# Shaping a minibinder against a bacterial DUF1858 domain-containing protein

Target sequence, which may be a single domain of the protein: MAESYVTGETLVGEIVSQYPEAIEVLLSIGMHCLGCPASRAESLADACAVHGMPVDRVIDAINAKIAEAR

Starting binder, 82 residues: SVGEEEVIRILKSLIDLIERMIERPEEYIDLEGLYRNVRMAVQHWIEYMRRHGMNSRELRRLMRRIHELLRELRRVVRRMAQ

The two are predicted to dock like this:
Amino acid sequence: MAESYVTGETLVGEIVSQYPEAIEVLLSIGMHCLGCPASRAESLADACAVHGMPVDRVIDAINAKIAEAR
Amino acid sequence: SVGEEEVIRILKSLIDLIERMIERPEEYIDLEGLYRNVRMAVQHWIEYMRRHGMNSRELRRLMRRIHELLRELRRVVRRMAQ
């Protein structure tokens, strides 16, 4: 199985901090407040729900982007 | 200081993204939407840096580059919308 870098429980702040390569994906789903304290404490699953995006697809896109950069 | 190194990494990632959007705009299904979201992200980081007193030479340099790239990207987005 390919390594999973993030899950639905990963916080947006963790993603932005550890995997800045993923910022493109976050922006593509409408998450433009990437540095606000509120956004950083939000789980990826919650963020996806707010923006009407299937969390599994977003997870796959983020993990692919991270793997591509490594 | 707390957070500045992370902000630098984020701004560099935004620069990389904007450069890719300029170079290969046809690879983005909703280029205009992504452009708007990038602009919003840049605005939020400007406010974040201001609120936390972050105004180092490196941050100012990255912001100048971002503003140059956003002007170019706007032209690309408008051309693609024709």

The binder meets the target with two helices. On helix 1, Glu6 forms a salt bridge with target Arg40, Ile10 rests against target Val16 and Ile23, and Ser13, Leu17 and Arg20 run past target Pro20 and Glu24. Helix 2 covers target Leu27 and Ser28 and the target loop from His32 to Gly35.

All structures and outcomes here are computed, and none is measured in a laboratory. Each mutant is made from, and compared with, the working design, meaning the best one so far.

## Helix 1 and its surroundings

With Ile10Lys, is predicted binding tightened or loosened?

Prediction: Greatly loosened, by the look of it. Binder Ile10 lies against the nonpolar side chains of target Val16 and Ile23. The mutant cannot be placed reliably on the target, so its contacts are unknown, but burying a charge in this patch would probably be costly. Ile10 stays.

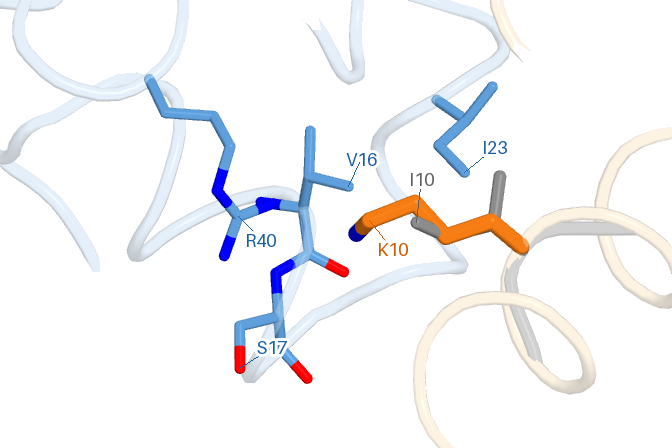
Ile10Lys is overlaid on the earlier design's pose, with the old side chain gray, the new one orange, and target Val16, Ser17, Ile23 and Arg40 blue. Only one of the repeated predictions is pictured each time, with dashes for its possible hydrogen bonds; only those that persist from model to model count as bonds in the text.

Should we expect Ser13Ala/Trp45Leu to leave binding intact, or change it?

Prediction: Change it, much for the better. Binder Ser13 sits against target Pro20, whereas alanine only grazes target Pro20 and Ile23. On helix 2, Trp45 covers target Leu34 and Gly35, while leucine makes no lasting contact. Binder Glu6 gains a hydrogen bond to target Ser17. Lighter contacts do not readily explain so large a gain. Removing a partly buried hydroxyl or an awkward ring may help, but neither substitution is tested alone. Both enter the working design.

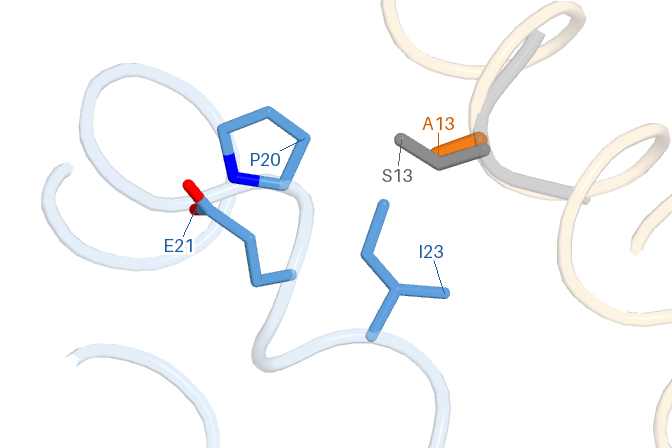
Ser13Ala is shown beside target Pro20, Glu21 and Ile23.

Is Ala13Leu/Leu17Ala a predicted upgrade over the working design?

Prediction: No, it is a large downgrade. Leucine at binder position 13 presses on target Pro20, which alanine only skims. One turn along, Leu17 lies against target Glu24, while Ala17 hardly reaches target Ile23 and Glu24. Binder Tyr28 gains packing and a hydrogen bond with that glutamate, but binder Glu6 loses target Ser17 and binder Val2 loses target Arg40. Moving bulk along the helix may tilt its beginning away from the target. Neither substitution is kept.

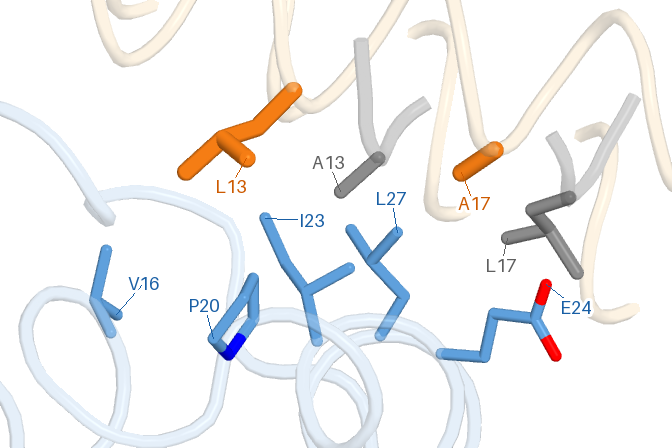
Ala13Leu/Leu17Ala is shown with target Val16, Pro20, Ile23, Glu24 and Leu27.

Is Ile15Val/Leu31Pro likely to hurt the modelled interaction?

Prediction: No, it probably stays the same. These binder positions, on helices 1 and 2, make no consistent contact with the target before or after. Proline can disrupt a helix, but may be tolerated this near the start of helix 2. Binder Arg20 comes close to the similarly charged target Lys65, with no evident net cost. The working design is unchanged.

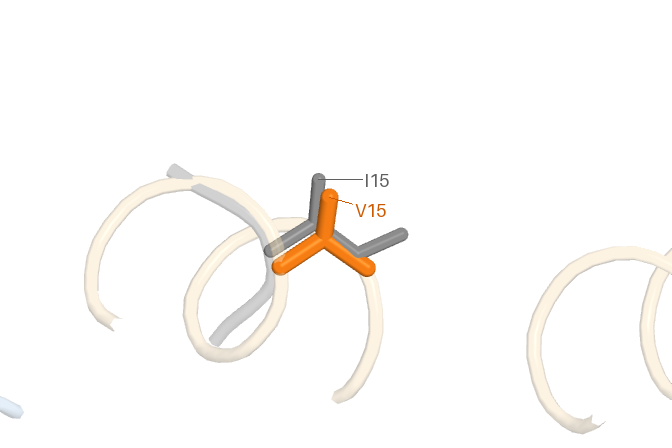
Ile15Val is shown with no target residue near enough to be drawn.

## The salt bridges and the face of helix 2

Is Glu6Asp/Leu34His expected to enhance or reduce affinity?

Prediction: It is expected to reduce it sharply. The shorter aspartate keeps the salt bridge to target Arg40 but gives up glutamate's hydrogen bond and packing with target Ser17. On helix 2, binder Leu34 rests on target Leu27, whereas the more polar histidine only brushes target Glu24. Binder Val2 and Ala41 also lose target Arg40 and His32 respectively, although binder Tyr48 reaches target Pro37. Either substitution could be responsible, and both are dropped.

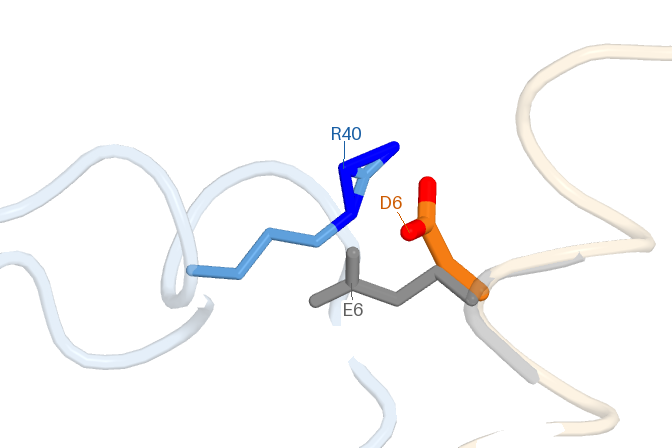
Glu6Asp is shown near target Arg40, with the old binder overlaid on the new pose.

What outcome for binding would you anticipate from Arg20Val/Val38Leu?

Prediction: Essentially no change. Valine at binder position 20 loses arginine's salt bridge with target Glu24, and position 38 only skims target Leu27 with either side chain. Binder Val2 gains contact with target Gly35, and binder Asn37 with target His32. The bridge may be worth little, as exposed ion pairs often are, or the new contacts may offset its loss. The pair is not carried forward.

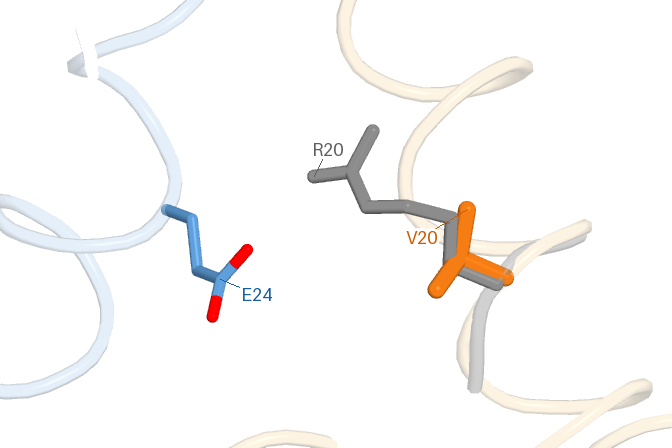
Arg20Val is shown beside target Glu24.

Does Tyr28Phe/His44Asp tighten or loosen modelled binding?

Prediction: It appears to tighten it. Binder position 28, in a loop, grazes target Glu24 with or without its hydroxyl. On helix 2, His44 lies against target His32 and Cys33 and hydrogen-bonds to the backbone of the former. Aspartate keeps the contact with target Cys33 and makes its own hydrogen bond to target His32. A carboxylate may be a better partner for that histidine, though the two substitutions cannot be separated. Binder Arg20 again approaches target Lys65. This mutant becomes the working design.

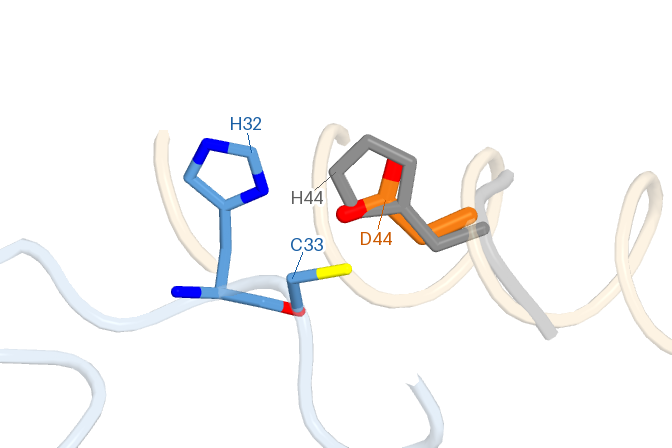
His44Asp is shown with target His32 and Cys33.

Is Leu34Thr/Ala41Phe an upgrade for predicted binding?

Prediction: No, it is a steep downgrade. Binder Leu34 covers target Leu27 and Ser28, while threonine scarcely reaches the serine. Binder Ala41 sits against target His32, but phenylalanine extends to target Ile23 and Leu34. Binder Asn37 gains contact with target His32, yet binder Asp44 loses its hydrogen bond there and binder Ile10 loses target Leu34. The ring may crowd its neighbours, or threonine may leave too much nonpolar surface uncovered. Both are set aside.

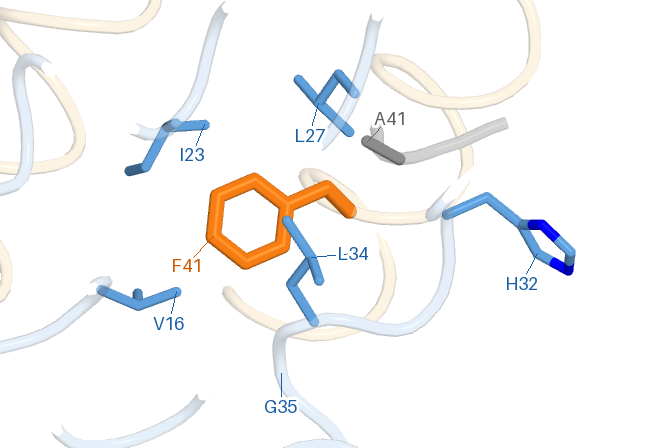
Ala41Phe is shown among target Val16, Ile23, Leu27, His32, Leu34 and Gly35.

## The nonpolar patch and its borders

Is Ile10Phe/Asp44Glu likely to hurt the computed interaction?

Prediction: Yes, it likely hurts it badly. Phenylalanine keeps isoleucine's contacts with target Val16 and Leu34 and adds target Ile23. Glutamate keeps aspartate's contacts, adding packing with target His32 and a hydrogen bond to the backbone of target Cys33. Binder Phe28 and Tyr48 also gain contacts, but binder Glu6 and Asn37 no longer nestle against target Ser17 and Leu27 respectively. Larger side chains may touch more of the target while spoiling the overall fit. Neither is kept.

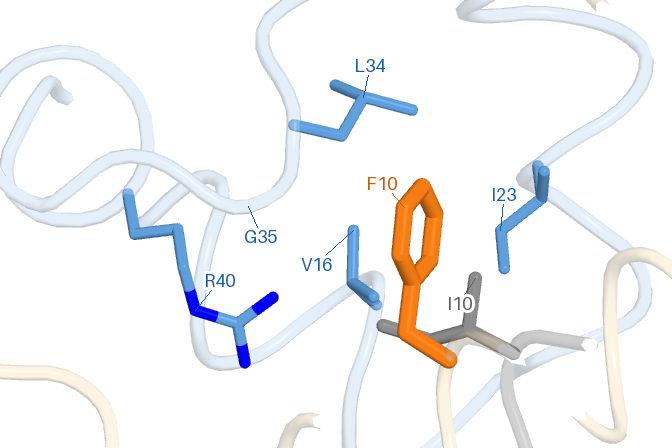
Ile10Phe is shown with target Val16, Ile23, Leu34, Gly35 and Arg40.

Is Ile10Tyr expected to be affinity-enhancing or affinity-reducing?

Prediction: It is expected to be strongly reducing. Binder Ile10 meets target Val16 and Leu34, and tyrosine reaches target Ile23 and Gly35 as well. Here the loss belongs to position 10 alone, although the added contacts do not explain it. The space may be too tight for an aromatic ring, and a hydroxyl is costly to bury without a partner. Ile10 remains.

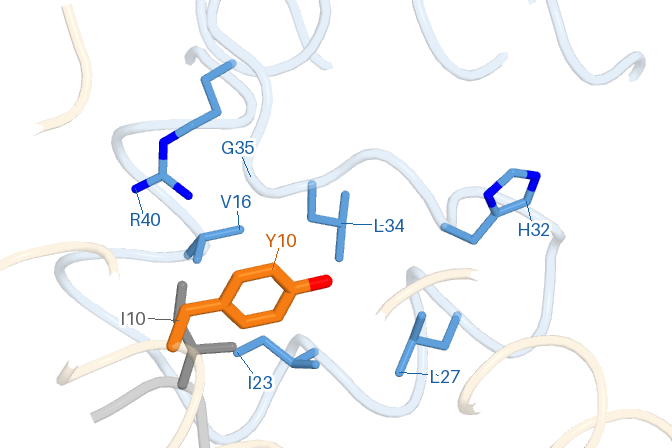
Ile10Tyr is shown among target Val16, Ile23, Leu27, His32, Leu34, Gly35 and Arg40.

If you tried Val38Tyr, what would you expect for binding?

Prediction: Essentially no change. Valine on binder helix 2 only brushes target Leu27, while tyrosine settles against it, and binder Phe28 makes fuller contact with target Glu24. As with leucine earlier, position 38 seems to have room for bulk without rewarding it. The working design keeps Val38.

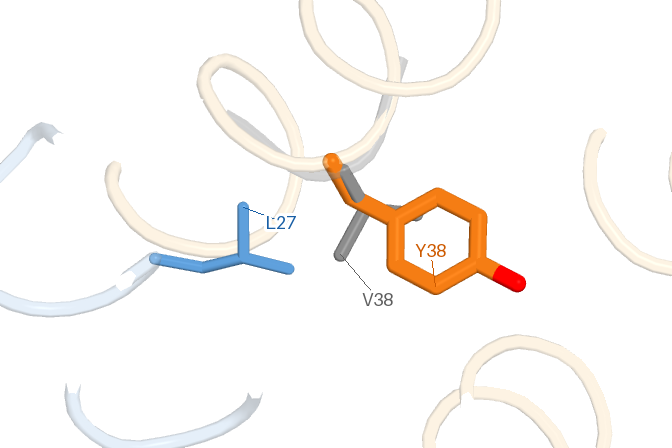
Val38Tyr is shown beside target Leu27.

With Glu6Thr/Met40Thr, is computed binding tightened or loosened?

Prediction: Much loosened, it seems. Threonine at binder position 6 loses the salt bridge to target Arg40 and the hydrogen bond to target Ser17, which it now hardly reaches. Binder position 40 lies against target His32 either way, and binder Tyr48 gains target Gly35. The lost polar bonds are the likelier cause, though Met40Thr may contribute. Neither substitution is retained.

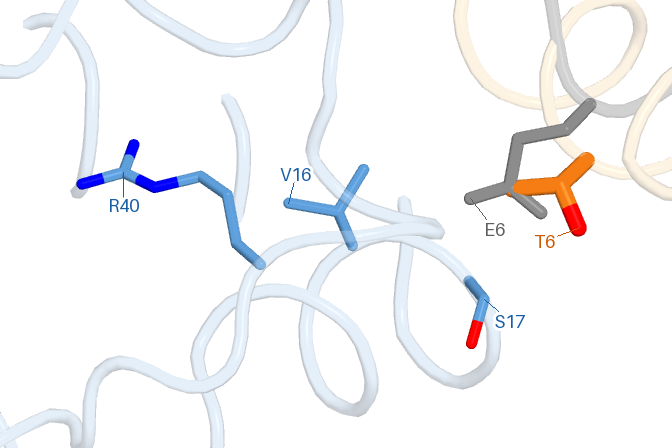
Glu6Thr is shown with target Val16, Ser17 and Arg40.

Is Ile10Leu a predicted upgrade over the working design?

Prediction: No, it is a sideways move. Leucine keeps the contact with target Leu34 and loses the one with target Val16. Unlike lysine or the aromatic residues, it matches isoleucine in size and nonpolar character, which suggests that these matter more than the exact branching. Binder Ile10 stays.

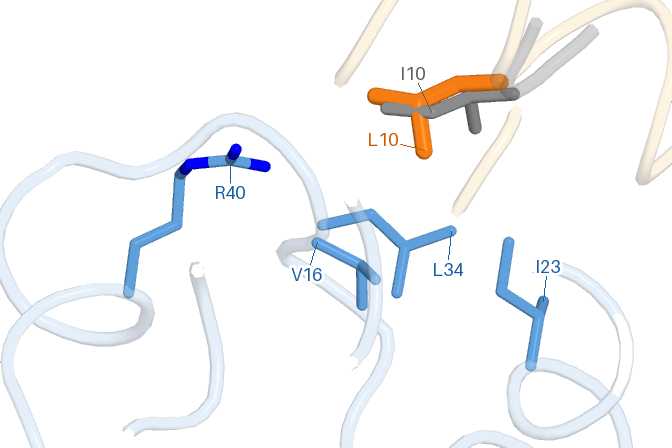
Ile10Leu is shown with target Val16, Ile23, Leu34 and Arg40.

## Around target Arg40 and His32

Is Val2Met likely to hurt the modelled interaction?

Prediction: No, it should help. Binder position 2 lies in the loop before helix 1, and both side chains rest against target Gly35 and Arg40. Binder Ile10 loses its contact with target Leu34. The contacts leave the gain unexplained, although the longer, flexible methionine may fit the same surface more closely. Met2 joins the working design.

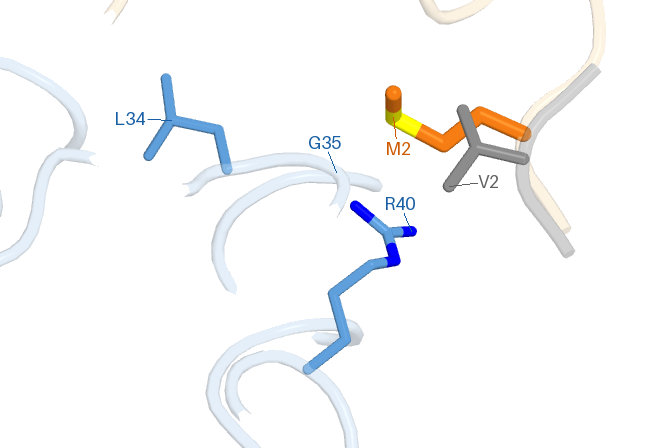
Val2Met is shown with target Leu34, Gly35 and Arg40.

Is Met40His/Glu72Arg expected to raise or lower affinity?

Prediction: It is expected to do neither. Histidine at binder position 40 lies against target His32, as methionine does, so this contact seems not to require methionine. Binder position 72, on helix 3, makes no regular contact with the target with either charge. The working design stays as it is.

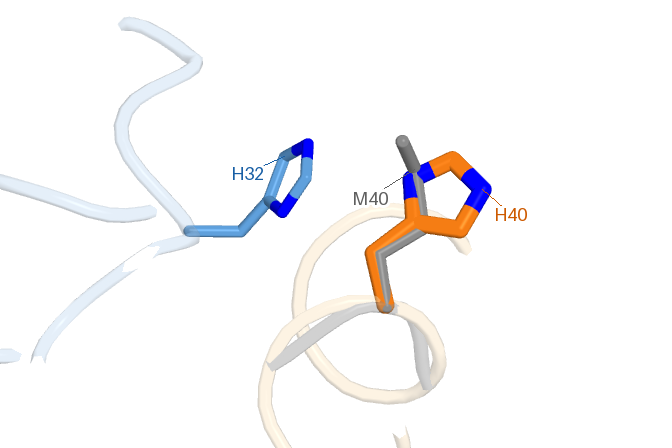
Met40His is shown beside target His32.

What outcome for binding would you anticipate from Glu6His?

Prediction: A large decline. Histidine still lies against target Ser17, but loses glutamate's hydrogen bond to it and the salt bridge to target Arg40. This single substitution shows that binder position 6 matters in itself. Together with the aspartate and threonine mutants, it suggests a need for both negative charge and reach. Glu6 is kept.

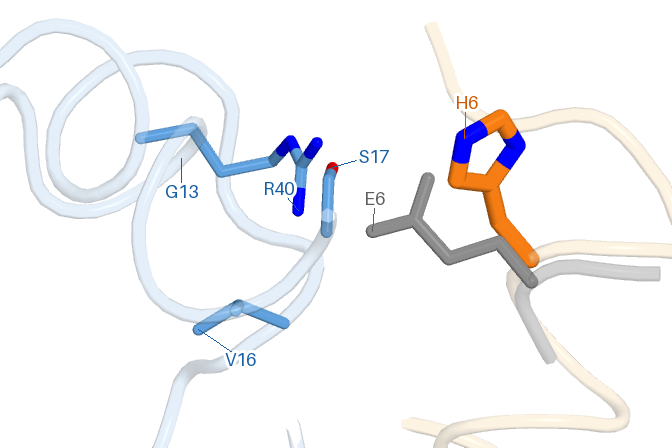
Glu6His is shown with target Gly13, Val16, Ser17 and Arg40.

## The whole interface

The best design overall carries Val2Met/Ser13Ala/Tyr28Phe/His44Asp/Trp45Leu. It is predicted to bind far better than the starting binder, and its interface is modelled with confidence.

Final sequence: SMGEEEVIRILKALIDLIERMIERPEEFIDLEGLYRNVRMAVQDLIEYMRRHGMNSRELRRLMRRIHELLRELRRVVRRMAQ

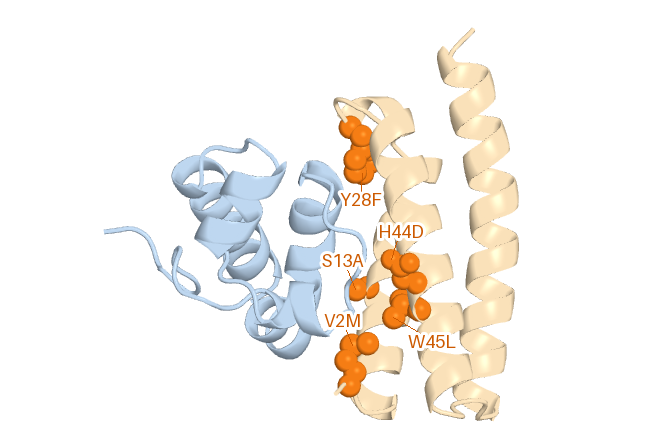
The final complex is shown with the target pale blue, the binder pale orange, and the side chains that differ from the start as orange spheres.

On binder helix 1, the predictions favor glutamate at position 6, reaching both target Ser17 and Arg40, and isoleucine or leucine at position 10, facing the patch formed by target Val16, Ile23 and Leu34. Just before the helix, they prefer methionine to valine at position 2, against target Gly35 and Arg40. Single substitutions support all three preferences.

The other preferences come from paired substitutions and are less certain. The predictions favor alanine at binder positions 13 and 41, leucine at 17 and 34 against target Glu24 and Leu27, and aspartate at 44 as a partner for target His32. Binder Phe28 and Leu45 arrive in improving pairs but make little or no contact. Binder Asn37 hydrogen-bonds to the backbone of target Leu27 and is never varied, while binder positions 20, 38 and 40 appear to allow some variety.

The changes to avoid, on these predictions, are a positive charge or an aromatic ring at binder position 10, a shorter or uncharged side chain at 6, and probably added bulk at 13 or 41 or the loss of leucine at 17 or 34. This target appears to reward side chains that fit the available space and preserve the polar bonds to its Ser17, Arg40 and His32, more than those that simply add contacts.